Scientist: The target is a YlxP-like protein, with this sequence: MSIGSLIIEAMIYNAQSLKQKRSVTKSVAARLKQRLNVSIAEINHQDVWQRTEWAIVSVSAEKKQAEKELQKAISILETYNDLEITNITWEWL

The starting binder is a nanobody: QLQLVESGGGLVQAGGSMRLSCAASRNTVDYVMGWHRQAPGKQRELVAKILGTRAAEADSVKGRFTISRDNTKNTVYLQMNSLKVEDTAVYYCAARHVLGSEMYWGQGTQVTVSS

Predicted structure:
Amino acid sequence: MSIGSLIIEAMIYNAQSLKQKRSVTKSVAARLKQRLNVSIAEINHQDVWQRTEWAIVSVSAEKKQAEKELQKAISILETYNDLEITNITWEWL
Amino acid sequence: QLQLVESGGGLVQAGGSMRLSCAASRNTVDYVMGWHRQAPGKQRELVAKILGTRAAEADSVKGRFTISRDNTKNTVYLQMNSLKVEDTAVYYCAARHVLGSEMYWGQGTQVTVSS
């Protein structure tokens, strides 16, 4: 059993309000949960409109399966045109 | 260790077109390649990025700018059409390994759009 986590810090360019930021972060959370077997939460910058930090977690019988799922999560984030990942920390439990 | 060199900038009239190039010192298949710009007095902002064949252009340039890549030349392009005075900035090529955090930056190339 492997539990993998990503701590991802990102910029959301052109967010001019907290409402606009949360439209992006809620879309991200919904897409990841819909397409992948992951749990996601914003863990910092909740009240900052051009920054966010997520924890994204996946569990699998094997590390390579959890790692692949988390890699897919990164790939989905990169489809967002005003979102830029600025830091990625991998952790394994 | 990854070096990026931009070229293709210069002076262009509003409504015109320009293509920027970014040559990488090695293979960038597993990198998110991108273009950022910084206008005078403004923060640097993302313009476009590409991972594999998946391109994304910022809302401010959507429909006018297109990012593309040629992996055989380790080169990324930014095709800029319908240029506006507001597009005047220094344009930077950037790269980040898809699974990592380190950003590599080019030196920048000036794009000036005159009315």
């Amino acid at each position: 059993m492997s539990i993998g986590s990503l701590i991802i810090e990102a910029m959301i360019y052109n967010a001019q309000s907290l409402k606009q930021k949360r439209s992006v972060t809620k879309s991200v959370a919904a897409r990841l949960k819909q397409r992948l077997n992951v749990s996601i939460a914003e863990i910092n910058h909740q009240d900052v409109w051009q920054r966010t930090e997520w924890a994204i977690v996946s569990v699998s019988a094997e590390k390579k399966q959890a790692e692949k799922e988390l890699q897919k999560a990164i790939s989905i984030l990169e489809t967002y045109n005003d979102l830029e990942i600025t830091n990625i920390t991998w952790e394994w439990l | 260790q990854l070096q990026l060199v931009e070229s293709g900038g210069g002076l262009v009239q509003a409504g015109g077109s320009m293509r920027l190039s970014c040559a990488a010192s090695r293979n960038t298949v597993d990198y998110v390649m991108g273009w950022h710009r910084q206008a005078p007095g403004k923060q640097r902002e993302l313009v476009a990025k590409i991972l594999g064949t998946r391109a994304a252009e910022a809302d401010s340039v959507k429909g006018r700018f297109t990012i593309s890549r040629d992996n055989t030349k380790n080169t990324v392009y930014l095709q800029m059409n319908s240029l506006k005075v507001e597009d005047t900035a220094v344009y930077y090529c950037a790269a980040r390994h898809v699974l990592g955090s380190e950003m590599y930056w080019g030196q920048g190339t000036q794009v000036t759009v005159s009315s």

Where does it sit?

Colleague: It covers a target helix bearing Gln71, Ile74 and Glu78, a loop at Tyr80 to Asp82, a strand from Leu83 to Trp90, and nearby Tyr13. Numbering is sequential along each chain, with no antibody scheme. Every structure and binding outcome here is inferred from predictions, and none is measured.

Scientist: Let's call the best design so far the parent sequence. In CDR2, Ala56 rests against target Asn81, and the Glu57 backbone hydrogen-bonds to it. Is the binder worse after p.Ala56Asn/p.Glu57Asn?

Colleague: No, it is predicted to bind better, and becomes the parent sequence. Asn56 hydrogen-bonds to target Asn81 and the Thr79 backbone, while Asn57 only grazes Asn81. An amide at 56 probably suits this polar patch, though the paired changes don't settle the credit.

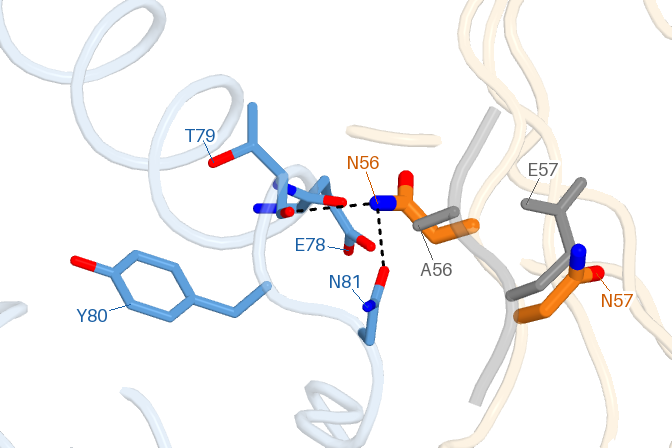
The p.Ala56Asn/p.Glu57Asn changes near target Thr79 and Asn81, with old side chains gray, new ones orange and target residues blue. Only one of the repeated predictions is pictured each time, with dashes for its possible hydrogen bonds; the discussion ignores those that don't recur across predictions.

Scientist: CDR3's Leu99 lies against target Gln71, and its backbone hydrogen-bonds to target Trp90. Were the binder to carry p.Leu99Asn, how would it fare?

Colleague: Likely far worse than the parent sequence. Asn99 keeps both interactions and also leans on Trp90, so the local contacts don't explain the drop. Perhaps a polar amide is costly to shield from water here.

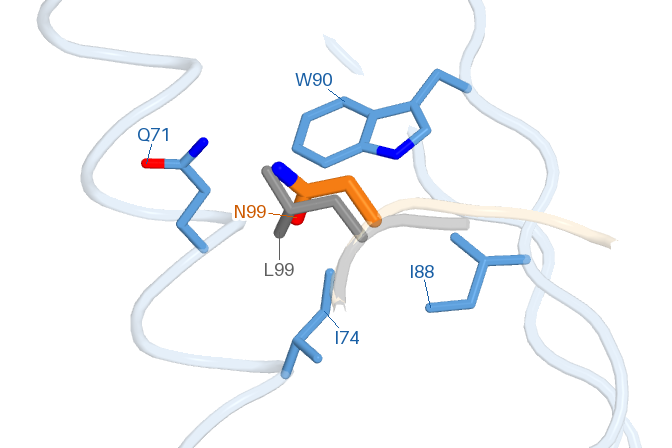
The p.Leu99Asn change beside target Gln71 and Trp90.

Scientist: Binder Asn56 bonds to target Thr79 and Asn81, and binder Ala58 grazes Asn81 and Asp82. CDR3's Arg96 forms a salt bridge with target Glu78, touches Ile85 and bonds to its backbone. What happens with p.Asn56Gln/p.Ala58Asn/p.Arg96Ile?

Colleague: Predicted binding falls sharply, and no reliable arrangement of the complex emerges. Isoleucine cannot make the salt bridge, but any of the three changes could contribute.

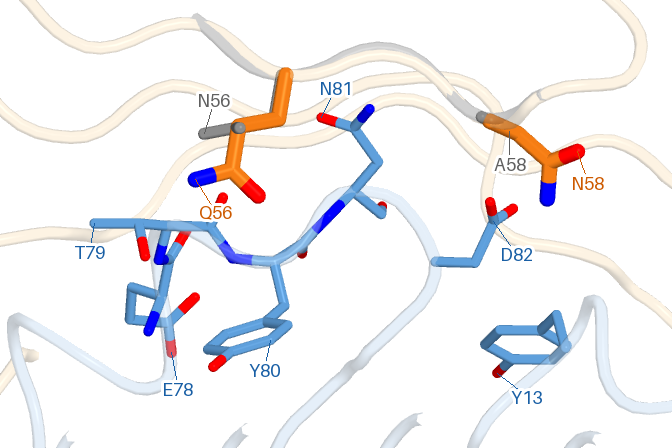
The p.Asn56Gln/p.Ala58Asn changes, overlaid on the earlier design's pose, near target Thr79, Asn81 and Asp82.

Scientist: In CDR3, Val98 brushes target Ile74 and Ile88, and Gly100 just reaches Ile88. Could p.Asn56Ala/p.Val98Pro/p.Gly100Lys, which also replaces the amide facing Thr79 and Asn81, weaken the interaction?

Colleague: Yes, it likely weakens it greatly. The binder's placement is too uncertain to read contacts. Alanine lacks the amide, and adding proline while removing glycine may reshape CDR3, but these effects aren't separated.

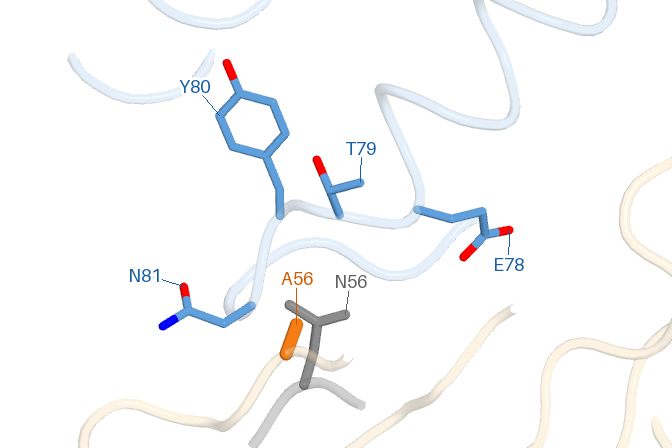
The p.Asn56Ala change near target Thr79 and Asn81.

Scientist: CDR3's Ser101 hydrogen-bonds to target Asn87 and the Ile88 backbone. Is the binder worse after p.Ser101Phe?

Colleague: Yes, far worse in the prediction, with no dependable binding geometry. A small hydroxyl probably fits close against the strand, where a phenyl ring would be bulky and unable to replace its hydrogen bonds.

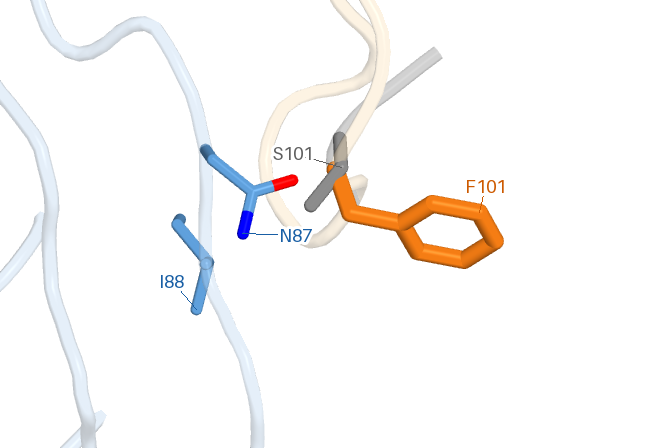
The p.Ser101Phe change beside target Asn87 and Ile88.

Scientist: Met103, also in CDR3, makes only glancing contact with target Glu84. How would p.Met103Arg fare?

Colleague: Likely on par with the parent sequence, so it isn't kept. Arg103 forms a salt bridge with Glu84 and bonds to the target's Ile85 backbone. However, binder Arg96 loses its own bond to that backbone, and binder Gln43 loses one to target Gln50, so gains and losses may cancel.

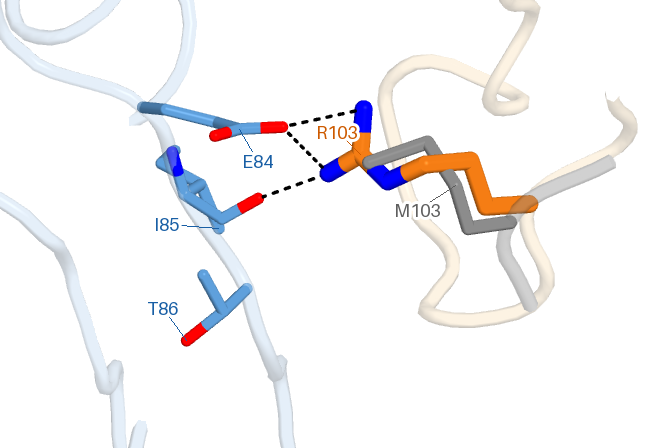
The p.Met103Arg change beside target Glu84, Ile85 and Thr86.

Scientist: CDR2's Arg54 rests on target Thr79. What happens to binding with p.Arg54Phe?

Colleague: It is predicted to drop steeply, leaving the binder without a clear placement. The Thr79 contact hardly explains that much. Arginine's charge may help near this acidic site.

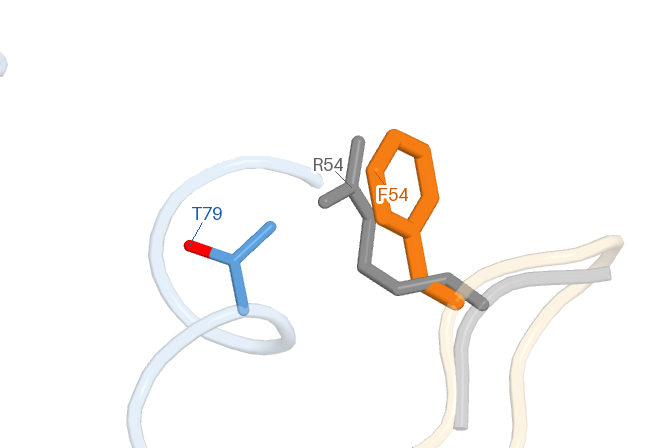
The p.Arg54Phe change beside target Thr79.

Scientist: Binder Ala58 skims target Asn81 and Asp82, while binder Leu99 meets Gln71 and Trp90. Could p.Ala58His/p.Leu99Gln weaken the interaction?

Colleague: Yes, a large loss is expected, and the modelled complex is unreliable. A polar amide at 99 echoes the asparagine variant, although His58 may share the blame.

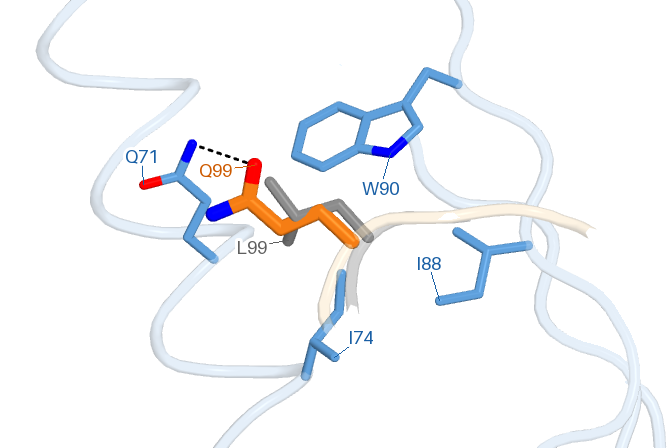
The p.Leu99Gln change near target Gln71 and Trp90.

Scientist: Is the binder worse after p.Asn56Ala alone, at the position that bonds to target Thr79 and Asn81?

Colleague: Yes, it is predicted to bind far worse. Ala56 still touches Asn81 but makes neither hydrogen bond. Since binder Asn57 remains, this isolates the value of Asn56 in the parent sequence, probably through its amide.

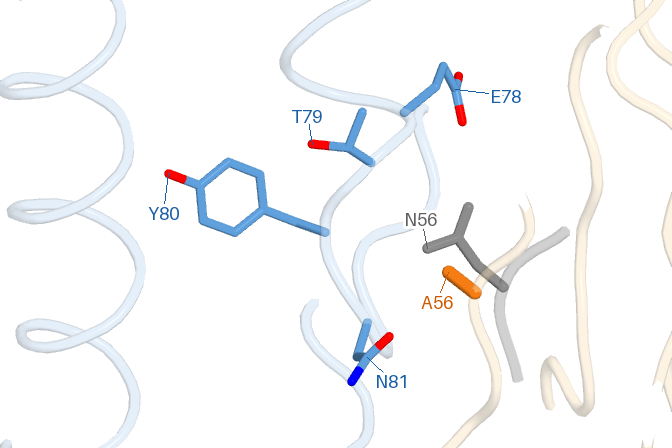
The p.Asn56Ala change beside target Glu78 through Asn81.

Scientist: Binder Arg96 engages both target Glu78 and Ile85. How would a variant with p.Arg96Lys fare?

Colleague: Likely far worse, with no trustworthy pose to inspect. Lysine keeps the positive charge, so charge alone seems insufficient. Arginine's longer reach and flat guanidinium group, with several hydrogen-bond donors, may let it span helix and strand.

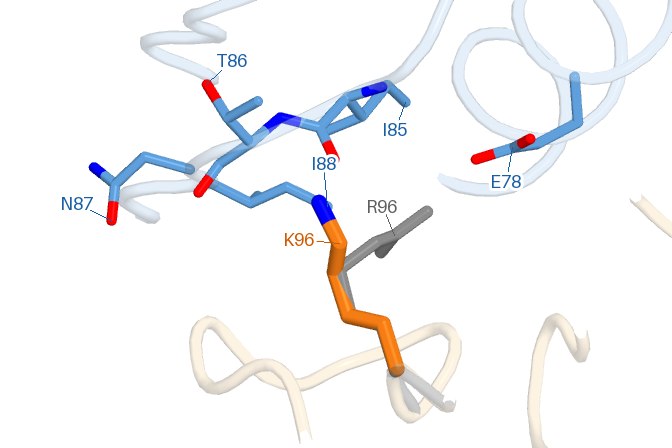
The p.Arg96Lys change, overlaid on the earlier design's pose, near target Glu78 and Ile85.

Scientist: Binder Val98 only just reaches target Ile74 and Ile88. What happens with p.Val98Leu?

Colleague: Predicted binding increases, and this becomes the parent sequence. Leu98 settles against Ile74, although binder Leu51 eases away from target Glu78. The longer hydrocarbon side chain probably reaches a hydrophobic spot on the helix that valine scarcely covers.

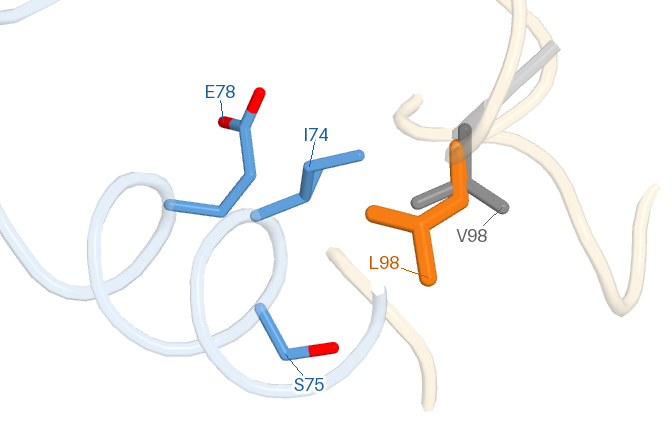
The p.Val98Leu change beside target Ile74, Ser75 and Glu78.

Scientist: Now CDR2's Leu51 and Ala58 graze target Glu78 and Asp82 respectively, and binder Met103 lies against Glu84. Could p.Leu51Phe/p.Ala58Arg/p.Met103Arg weaken the interaction?

Colleague: Unlikely; it is predicted to strengthen it, and all three changes enter the parent sequence. Arg58 forms a salt bridge with Asp82 and rests on target Tyr13. Arg103 pairs with Glu84 and bonds to the target's Ile85 backbone, while Phe51 has no consistent target contact. Matching acidic residues with arginines plausibly helps. Arg103 alone makes little difference in the earlier variant, which points toward Arg58, but nothing isolates it.

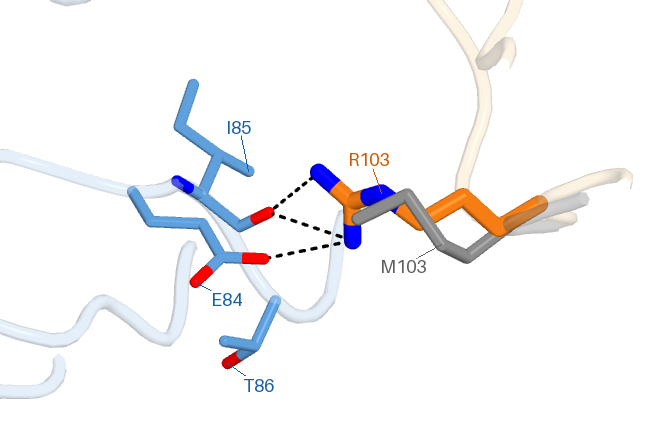
The p.Met103Arg change near target Glu84 and Ile85.

Scientist: CDR1's Val32 touches target Glu78, and binder Arg96 and Arg103 pair with Glu78 and Glu84. Is the binder worse after p.Val32Ile/p.Arg96Lys/p.Arg103Gly?

Colleague: Yes, it is computed to be far worse, with its position on the target unresolved. Lys96 is already harmful alone and may suffice to explain this. Glycine also gives up a salt bridge, and the effect of Ile32 is unknown.

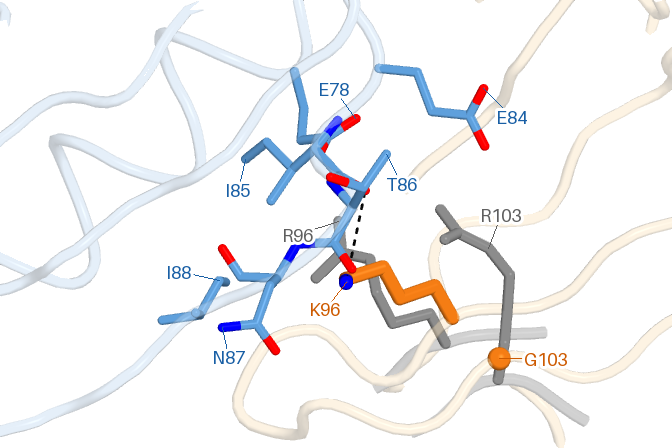
The p.Arg96Lys/p.Arg103Gly changes near target Glu78, Glu84 and Ile85.

Scientist: Binder Arg54 meets target Thr79, Arg96 meets target Glu78 and Ile85, and Leu99 meets target Gln71 and Trp90. How would p.Arg54Thr/p.Arg96Ile/p.Leu99Ile fare?

Colleague: Likely far worse than the parent sequence. Thr54 still touches Thr79, but Ile96 lies against target Thr86 and Asn87 with no salt bridge, and Ile99 merely brushes target Glu67 and Trp90. Binder Ser101 also loses Asn87. That suggests a disturbed CDR3 fit, without singling out one change.

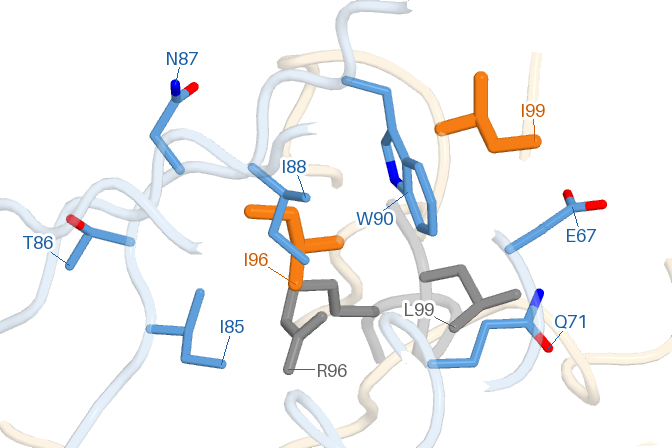
The p.Arg96Ile/p.Leu99Ile changes near target Glu78, Thr86, Asn87 and Trp90.

Scientist: Binder Arg58 and Arg103 pair with target Asp82 and Glu84. What happens with p.Arg58Ala/p.Arg103Leu?

Colleague: Predicted binding decreases greatly. Both salt bridges vanish, and the replacements hardly reach the target. Binder Phe51 is still present, so this supports the arginines as a pair, without dividing the credit between them.

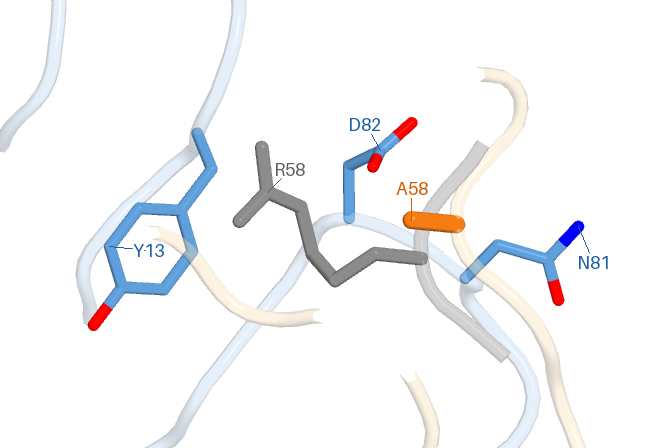
The p.Arg58Ala change beside target Tyr13, Asn81 and Asp82.

Scientist: Binder Arg58 contacts target Tyr13 and Asp82, Leu98 contacts target Ile74, and Leu99 contacts target Gln71 and Trp90. Could p.Arg58Phe/p.Leu98Tyr/p.Leu99Tyr weaken the interaction?

Colleague: Yes, it likely weakens it severely. The rings do find target partners: Phe58 touches Asn81, Tyr98 meets Ile74 and Glu78 and hydrogen-bonds to Ser75, and Tyr99 meets Gln71 and Ile74 while keeping the backbone bond to Trp90. But the Asp82 salt bridge goes, as do binder Val32's contact with Glu78 and binder Asn56's bond to Thr79. The added bulk may displace more useful interactions.

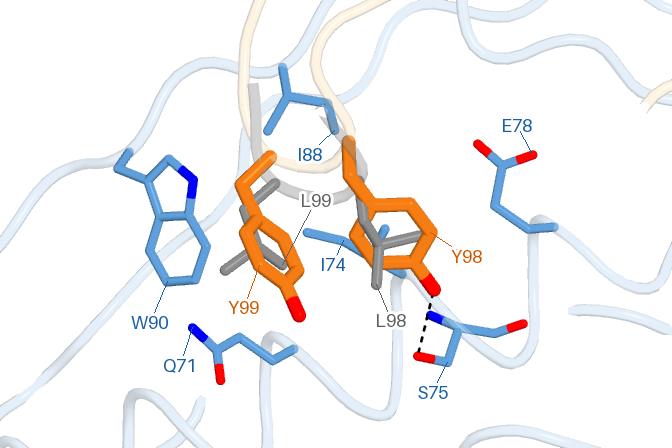
The p.Leu98Tyr/p.Leu99Tyr changes near target Gln71, Ile74, Ser75 and Trp90.

Scientist: Which design is best overall?

Colleague: The one carrying p.Leu51Phe/p.Ala56Asn/p.Glu57Asn/p.Ala58Arg/p.Val98Leu/p.Met103Arg. It is predicted to bind far better than the start, with a confidently modelled interface. Its sequence is: QLQLVESGGGLVQAGGSMRLSCAASRNTVDYVMGWHRQAPGKQRELVAKIFGTRANNRDSVKGRFTISRDNTKNTVYLQMNSLKVEDTAVYYCAARHLLGSERYWGQGTQVTVSS

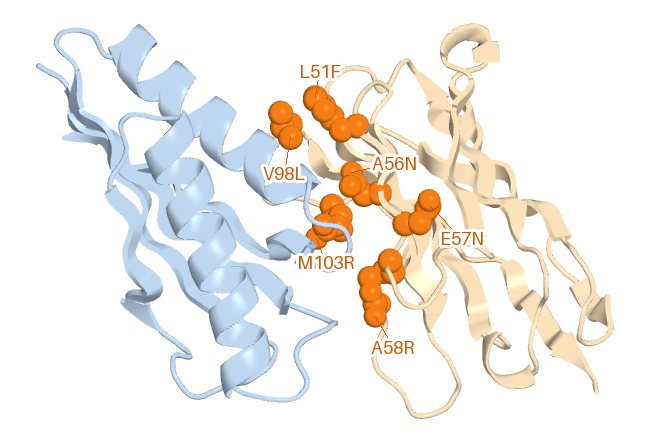
The whole final complex, with the target pale blue, the binder pale orange and side chains that differ from the start as orange spheres.

Scientist: So what does this target want from a binder?

Colleague: The predictions favor positive side chains facing its acidic ones: binder Arg96 at target Glu78, Arg58 at target Asp82 and Arg103 at target Glu84, the last two supported jointly. Binder Lys49 also pairs with Glu78 and bonds to the nearby backbone, though no variant tests it.

They also favor compact hydrogen-bonding residues close to the target backbone, with Asn56 by Thr79 and Asn81, and Ser101 along the strand. Leucines suit binder positions 98 and 99, against target Ile74, Gln71 and Trp90, and Arg54 is worth keeping beside Thr79.

Single changes argue against phenylalanine at binder positions 54 or 101, alanine at 56, asparagine at 99 and even lysine at 96. Aromatic rings at 58, 98 and 99 are disfavored as a group, despite the new contacts they make.